User: What surface of aconitate hydratase from Lysinibacillus does this nanobody cover?

Target: MISFEQRRLLHKFVVYDMAVQSLQRDYKVIENLKMSKVYLPILDKLLDDISQECYNAKRLLAKDKIRVVKWEKKCEYFSDLTVATAGEDLVLTYANQALKTQVEKLLLSHQNK

Starting binder: EVQLVESGGGLVQPGGSLRLSCAASGFTLSDYYDSWVRQAPGKGLEWVAVIKGKDGSTDYVDSVKGRFTISRDNAKKSLYLQMNSLRAEDTAVYYCARFSDDDDPFGDLENVVRGQGTLVTVSS

Here is the predicted structure of the unmutated complex.
């Protein structure tokens, strides 16, 4: 069992990590477009900003012996996240659309600054 | 605010059937999905069935496929779970859950907006 503050930090890491992965996938698509020179600097800035916060969250979780072990998509709608803790491992079942929406909100908030 | 009220639970013999209902208030159209989740005694929450809000597509956990049917009536703001061929392992408190931007700070089953639940007991 983890504290509420640890749960909030874990969730921040999950969303930021998914944002990094989404940006990395989009980068591969966009770099092949004819107008890539216009789009890639935007993705680079987003990646830099998000990756720094993702790394910081991961480091703080590690100090509390909290580590994401694996992410398993169970179906189109749900995925399981396995988390190692100082105690027993946790399995959190996430709604995939909720995480997608939170990642989108995160990215939109960083586009404005 | 969304409020969810589950009903239709009870005691039933193995092989029997029950139909669960969920009445939603404050309901608006959602691009997300509605789900039935259950909690067996001493266990964590397990999703059982899901229906996607826009296109009505459905899916089920393997243990209930072919026996349970989720349905939704948007005009009545209601979600249903038809449970047939019930087994002892289906004994649980059943909750309806709505996955939405507005009501879910984390997006996982333990923190999803759900009602108080309705108890289903399958026993001889």
């Amino acid at each position: 069992m983890i504290s509420f503050e640890q749960r909030r930090l874990l969730h921040k890491f999950v969303v930021y990590d998914m944002a990094v992965q989404s940006l990395q996938r989009d980068y591969k698509v966009i770099e092949n477009l004819k107008m890539s020179k216009v789009y890639l600097p935007i993705l680079d800035k987003l990646l830099d900003d998000i990756s720094q916060e993702c790394y910081n969250a991961k480091r703080l979780l590690a100090k509390d012996k909290i580590r994401v072990v694996k992410w398993e998509k169970k179906c189109e709608y749900f995925s399981d996240l396995t988390v190692a803790t100082a105690g027993e491992d946790l399995v959190l079942t996430y709604a995939n659309q909720a995480l997608k929406t939170q990642v989108e909100k995160l990215l939109l908030s960083h586009q404005n600054k | 605010e969304v409020q969810l009220v589950e009903s239709g639970g009870g005691l039933v013999q193995p092989g029997g059937s029950l139909r669960l209902s969920c009445a939603a208030s404050g309901f608006t159209l959602s691009d997300y999905y509605d789900s039935w989740v259950r909690q067996a005694p001493g266990k964590g929450l397990e999703w059982v069935a899901v229906i996607k809000g826009k296109d009505g597509s459905t899916d089920y956990v393997d243990s209930v496929k072919g026996r349970f049917t989720i349905s939704r009536d948007n005009a009545k703001k209601s979600l249903y779970l038809q449970m047939n061929s019930l087994r002892a392992e289906d004994t649980a408190v059943y909750y309806c859950a709505r996955f939405s931007d507005d009501d879910d700070p984390f997006g996982d089953l333990e923190n999803v907006v759900r009602g108080q639940g309705t108890l289903v007991t399958v026993s001889s």

Reply: It covers a helical face bearing target Phe4, Arg7, Arg8 and His11, a strand and helix running from Thr93 to Lys105, and an aromatic patch at Tyr77 and Phe78. Numbering is sequential along each chain, not by an antibody scheme. All structures and binding changes here are computed predictions, not measurements.

User: For the first step, does p.Phe106Thr in the binder raise binding?

Reply: No, it lowers predicted binding. In CDR3, Phe106 lies against target Phe4, Arg7, Arg8 and His11. The variant has no reliable placement, but threonine is probably too small to cover that face.

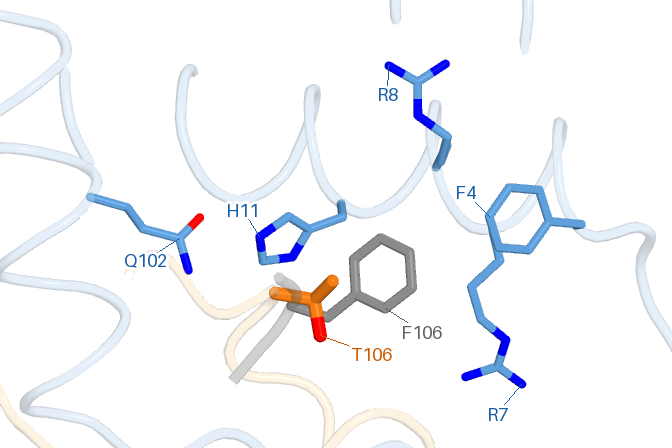
p.Phe106Thr, with the old side chain gray, the new one orange, and target Phe4, Arg7, Arg8, His11 and Gln102 blue. Here and below, any dashes link polar atoms that lie close in one sampled model; the text goes by what most predictions agree on, which may be fewer bonds.

User: Is p.Asp104Pro stronger or weaker than the working design?

Reply: Weaker, as modelled. Asp104 in CDR3 only grazes target Gln102, and the variant's position is uncertain. Proline may restrict the loop's shape unfavorably.

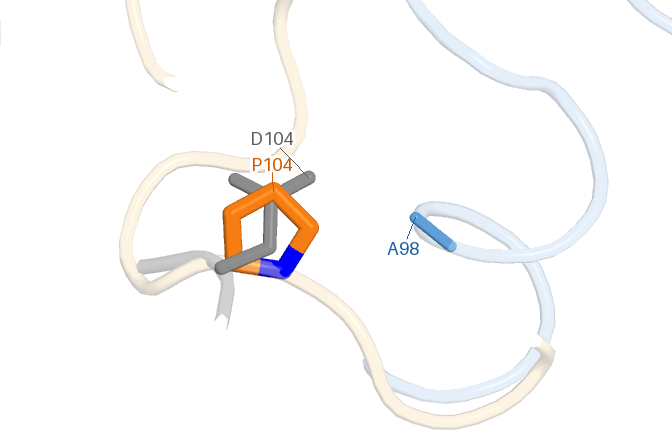
p.Asp104Pro beside target Ala98.

User: Does p.Gly107Thr reduce binding?

Reply: Yes, predicted binding falls. Gly107 in CDR3 shares a backbone hydrogen bond with target Ala95. No dependable complex emerges with threonine, whose branched side chain may crowd this close approach.

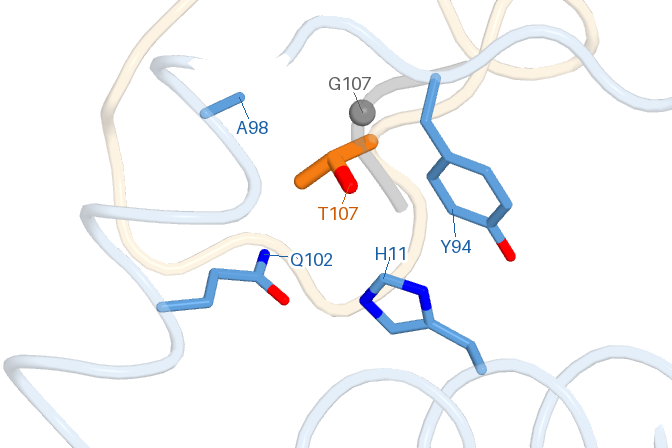
p.Gly107Thr with target His11, Tyr94, Ala98 and Gln102.

User: What would you anticipate from p.Pro105Leu?

Reply: Essentially no change in predicted binding, so proline stays. This CDR3 residue brushes target His11 and Gln102, and leucine brushes only Gln102, suggesting that neither side chain contributes much.

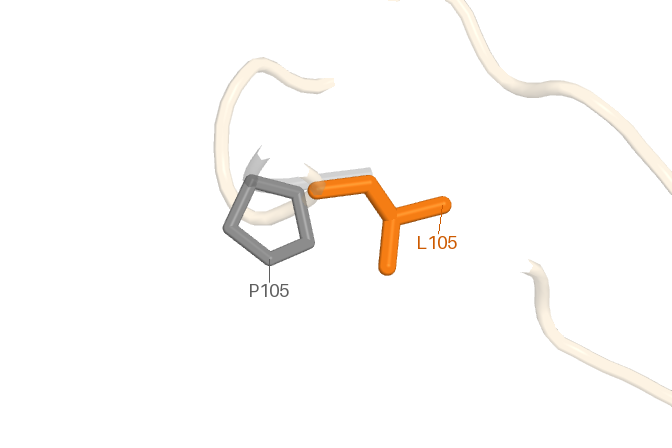
p.Pro105Leu, with no target residue near enough to draw.

User: What's p.Phe99Tyr likely to do to binding?

Reply: It is expected to diminish it. Phe99 in CDR3 rests on target Phe78 and Ala95. The variant cannot be placed confidently, but an added hydroxyl may suit these nonpolar neighbors poorly.

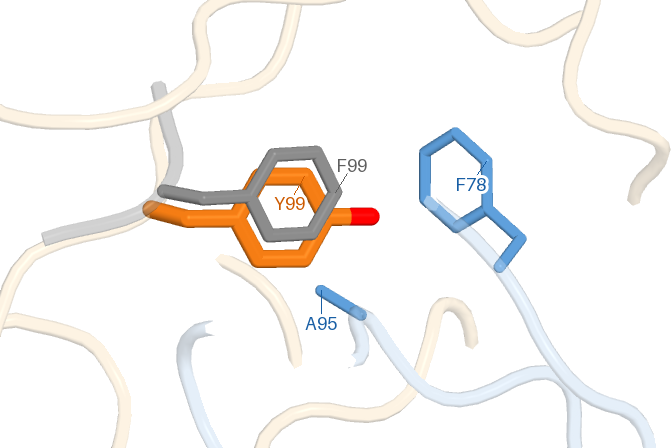
p.Phe99Tyr beside target Phe78 and Ala95.

User: What happens if we go with p.Lys52Asp?

Reply: Predicted binding improves, and Asp52 enters the working design. This CDR2 position touches target Tyr77 before and after. The side chain shortens and reverses its charge, but the contacts do not explain the gain.

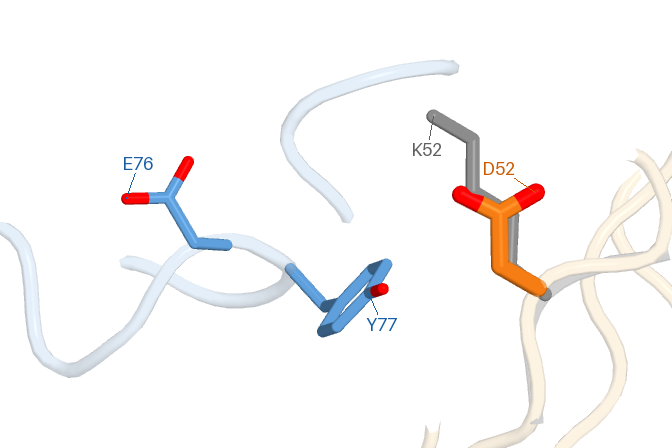
p.Lys52Asp with target Glu76 and Tyr77.

User: Say whether p.Phe99Leu raises binding.

Reply: It doesn't; computed binding drops, with no trustworthy pose. Leucine remains hydrophobic, so target Phe78 and Ala95 may need the broad, flat shape of phenylalanine as well.

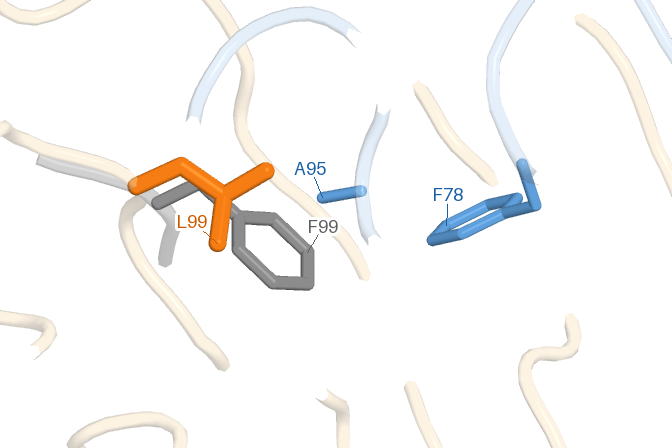
p.Phe99Leu beside target Phe78 and Ala95.

User: Does p.Ser35Val make a stronger or weaker binder?

Reply: Stronger, by prediction, and Val35 is kept alongside Asp52. In CDR1, serine hardly reaches target Phe78, whereas valine settles against it, plausibly giving the ring a better nonpolar partner. Binder Ser57 also regains its starting hydrogen bond to target Tyr77, while binder Tyr33 loses one to that residue's backbone.

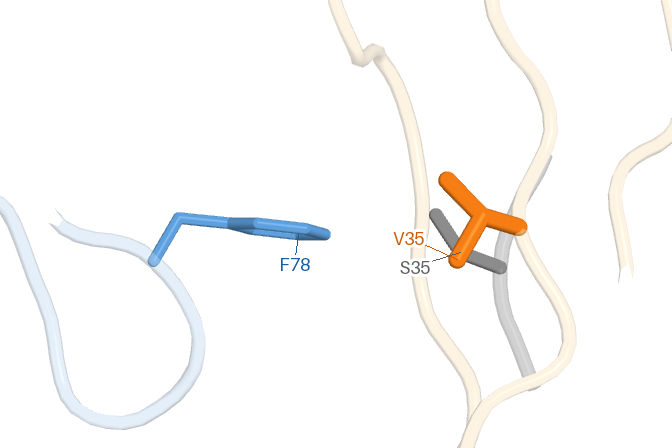
p.Ser35Val beside target Phe78.

User: Does p.Asp108Tyr reduce binding?

Reply: Yes, predicted binding falls sharply. Asp108 in CDR3 forms a salt bridge with target Arg7 and leans on target Tyr94. The variant's placement is unresolved. Tyrosine removes the charge, and its ring may be too bulky here.

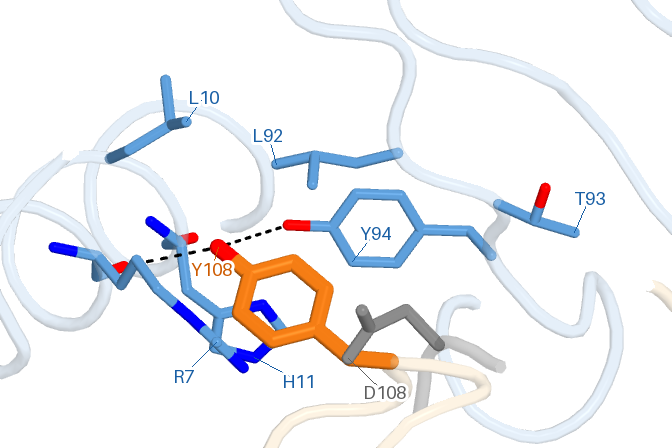
p.Asp108Tyr among target Arg7, Leu10, His11 and Tyr94.

User: What outcome would you expect from p.Tyr33Leu?

Reply: A predicted decline. Tyr33 in CDR1 spans target Tyr77, Ala95 and Gln97, hydrogen bonding to the Gln97 backbone. Leucine retains only Tyr77. Binder Tyr32 also loses target Gln97 and Ala98, and binder Ser57 loses its bond to Tyr77. The long, hydroxyl-tipped side chain appears to tie two target segments together.

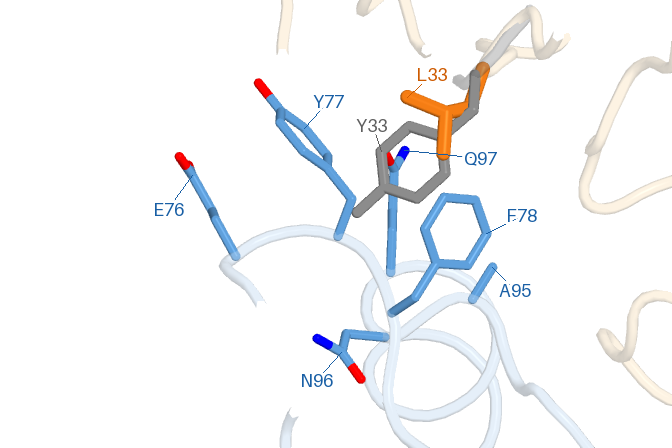
p.Tyr33Leu with target Tyr77, Phe78, Ala95 and Gln97.

User: What's the likely effect of p.Leu109Tyr?

Reply: Greatly diminished binding, as modelled. Leu109 in CDR3 lies against target Thr93, and their backbones share a hydrogen bond. Tyrosine yields no convincing arrangement; its larger ring may disturb this pairing with the strand.

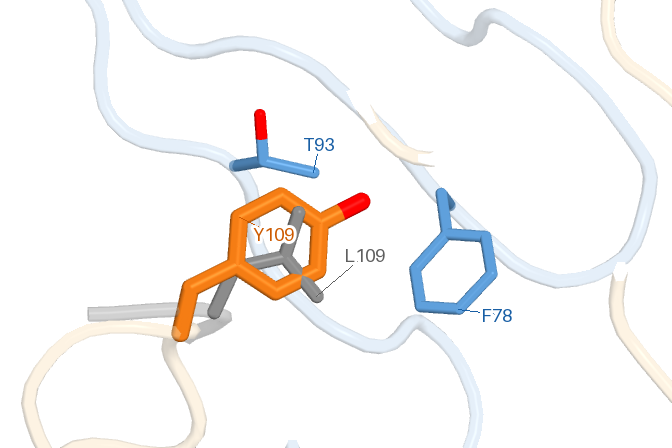
p.Leu109Tyr beside target Phe78 and Thr93.

User: What happens to binding with p.Gly107Ala?

Reply: It is predicted to weaken. Alanine keeps the backbone bond to target Ala95 and adds contact with target Ala98 and Leu99. Binder Tyr33, Asp104 and Leu109 gain interactions too, though Ser57 loses its bond to target Tyr77. These contacts leave the decline unexplained, but both substitutions here suggest a need for glycine's small size or flexibility.

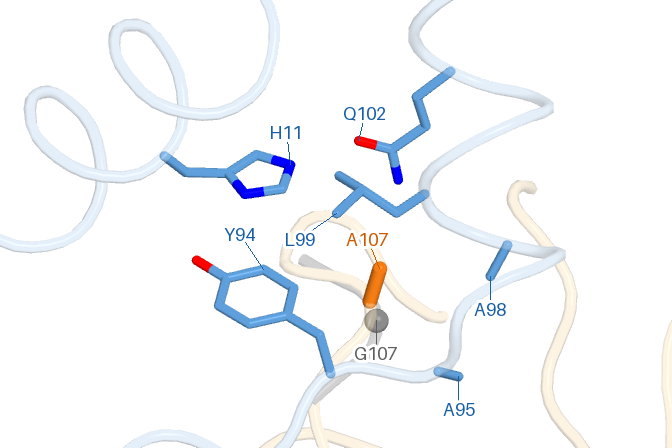
p.Gly107Ala with target Ala95, Ala98 and Leu99.

User: Tell me whether p.Asp108Phe raises binding.

Reply: No, it lowers computed binding greatly. Phenylalanine cannot form the salt bridge to target Arg7, and no reliable pose results. As with tyrosine, a ring may fit badly beside target Arg7 and Tyr94.

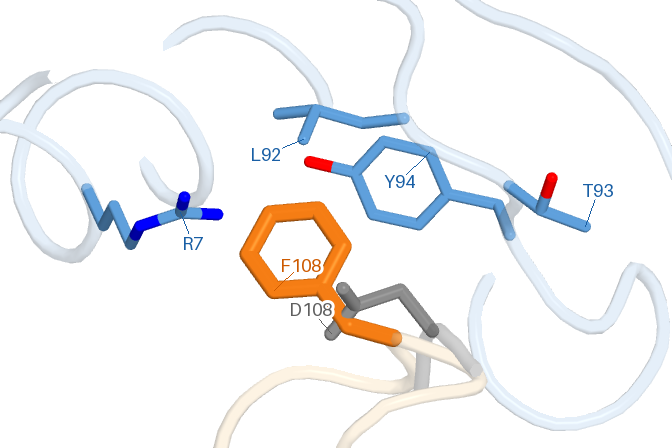
p.Asp108Phe with target Arg7, Leu92, Thr93 and Tyr94.

User: With Asp52 and Val35 in place, is p.Phe99Tyr stronger or weaker?

Reply: Much weaker, by prediction. Tyrosine still meets target Phe78 and Ala95, while binder Ser57 loses its bond to target Tyr77. The cost of burying a hydroxyl could account for both tyrosine results.

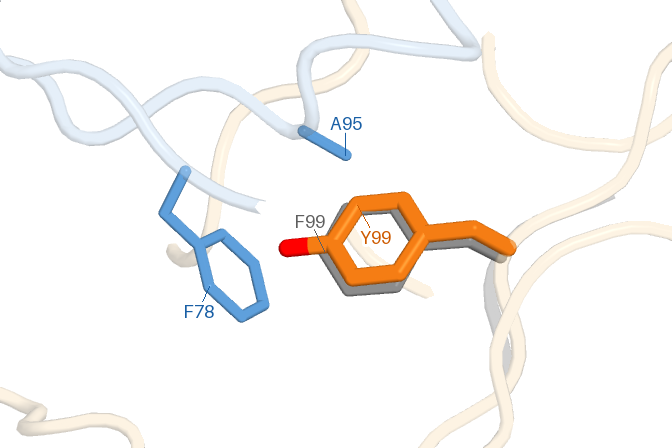
p.Phe99Tyr with target Phe78 and Ala95.

User: Does p.Pro105Lys reduce binding?

Reply: Yes, modelled binding decreases. Like leucine, lysine loses the faint touch on target His11 and only skims Gln102. Binder Asp101 gains a backbone hydrogen bond to the target's own Lys105. The contacts give no clear cause, though the tolerance of leucine suggests that positive charge is unwelcome.

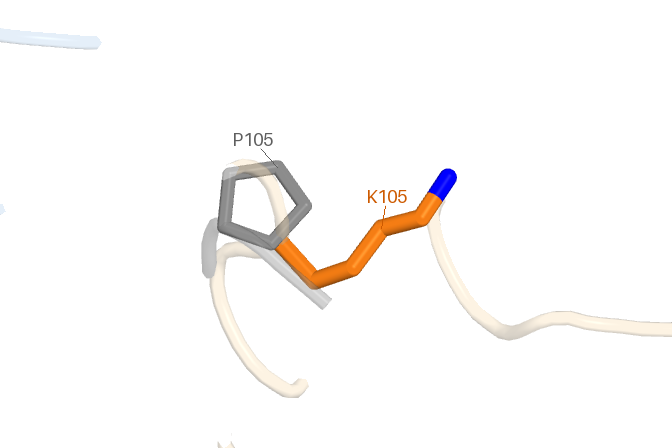
p.Pro105Lys, with no target residue near enough to draw.

User: What would you anticipate from p.Tyr32Ala?

Reply: A large predicted decline. Tyr32 in CDR1 covers target Gln97 and Ala98, whereas alanine makes no lasting contact. Binder Tyr33 also loses its bond to the Gln97 backbone, so the ring may both cover the helix and steady its neighbor.

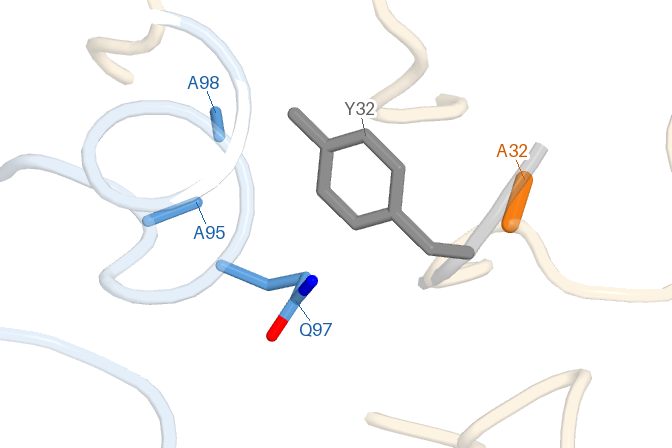
p.Tyr32Ala beside target Ala95, Gln97 and Ala98.

User: What's p.Asp31Tyr likely to do?

Reply: It is expected to enhance binding, and Tyr31 joins the working design. Neither residue at this CDR1 position steadily touches the target, and binder Asp52 loses contact with target Tyr77. That does not explain the gain, which may be indirect.

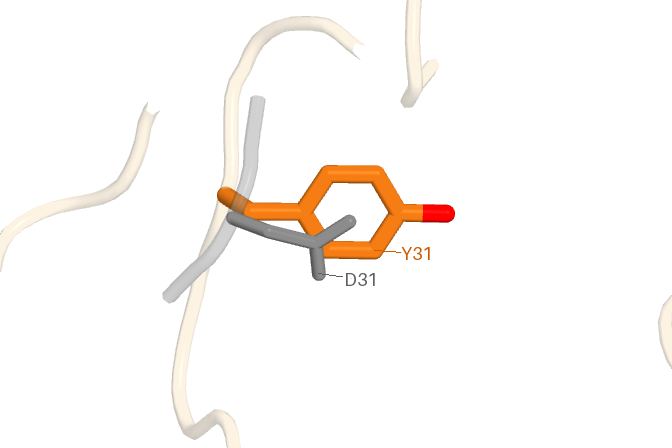
p.Asp31Tyr, with no target residue near enough to draw.

User: What happens if we go with p.Asp108Thr?

Reply: Predicted binding is roughly unchanged, so Asp108 stays. Threonine gives up the salt bridge to target Arg7 but keeps Tyr94 and adds Thr93. Binder Pro105 gains backbone hydrogen bonds to target His11 and Gln102, binder Phe106 loses its bond to Gln102, and binder Glu110 reaches target Leu92. The salt bridge thus seems replaceable, which points to bulk as the trouble with the aromatics.

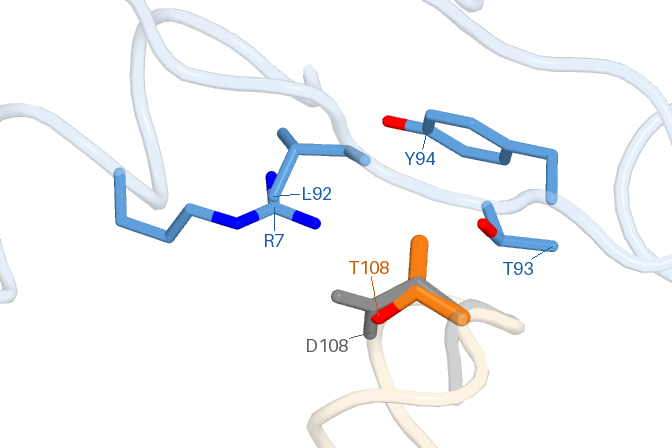
p.Asp108Thr with target Arg7, Leu92, Thr93 and Tyr94.

User: Say whether p.Ser57Phe raises binding.

Reply: It doesn't; computed binding is flat, and serine stays. This CDR2 change trades a hydrogen bond to target Tyr77 for a glancing touch, while binder Asp52 regains contact with that ring. The bond may be dispensable, or its loss offset.

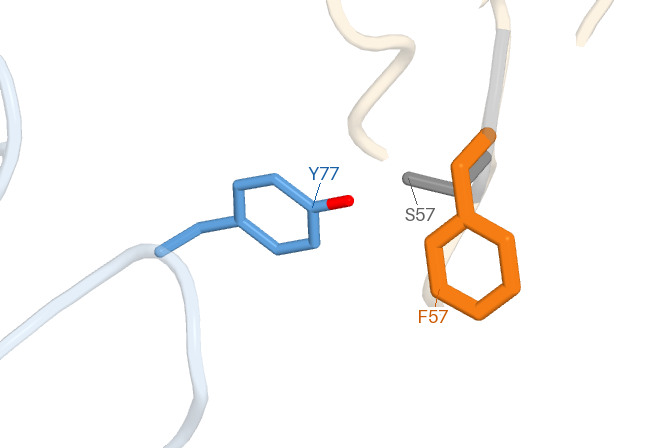
p.Ser57Phe beside target Tyr77.

User: Which design is best overall, and what does this target want?

Reply: The best carries p.Asp31Tyr, p.Ser35Val and p.Lys52Asp. It is predicted to bind far better than the start, with moderate confidence in its interface.

Final binder: EVQLVESGGGLVQPGGSLRLSCAASGFTLSYYYDVWVRQAPGKGLEWVAVIDGKDGSTDYVDSVKGRFTISRDNAKKSLYLQMNSLRAEDTAVYYCARFSDDDDPFGDLENVVRGQGTLVTVSS

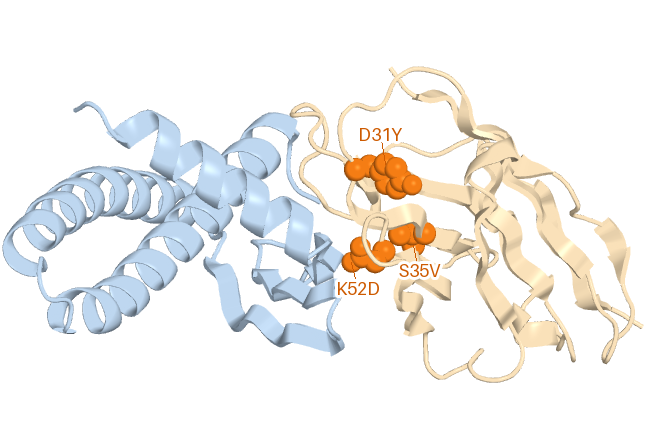
The final complex, with the target pale blue, the binder pale orange and the changed side chains as orange spheres.

The predictions favor keeping the binder's aromatic contacts: Phe106 on the helix bearing target Phe4 and His11, Tyr32 and Tyr33 around target Gln97, and Phe99 on target Phe78 and Ala95. They favor a compact hydrophobic Val35 beside target Phe78, which binder Trp47 and Val50 also touch. Along the target strand, they favor binder Gly107 and Leu109, which pair with its backbone, and a small polar aspartate or threonine between them. Binder Tyr31 and Asp52 are preferred for reasons the contacts leave open.

In the binder, the predictions argue against smaller residues at 32, 33, 99 and 106, a hydroxyl on Phe99, proline at 104, lysine at 105, even a small side chain at 107, and especially aromatic rings at 108 or 109.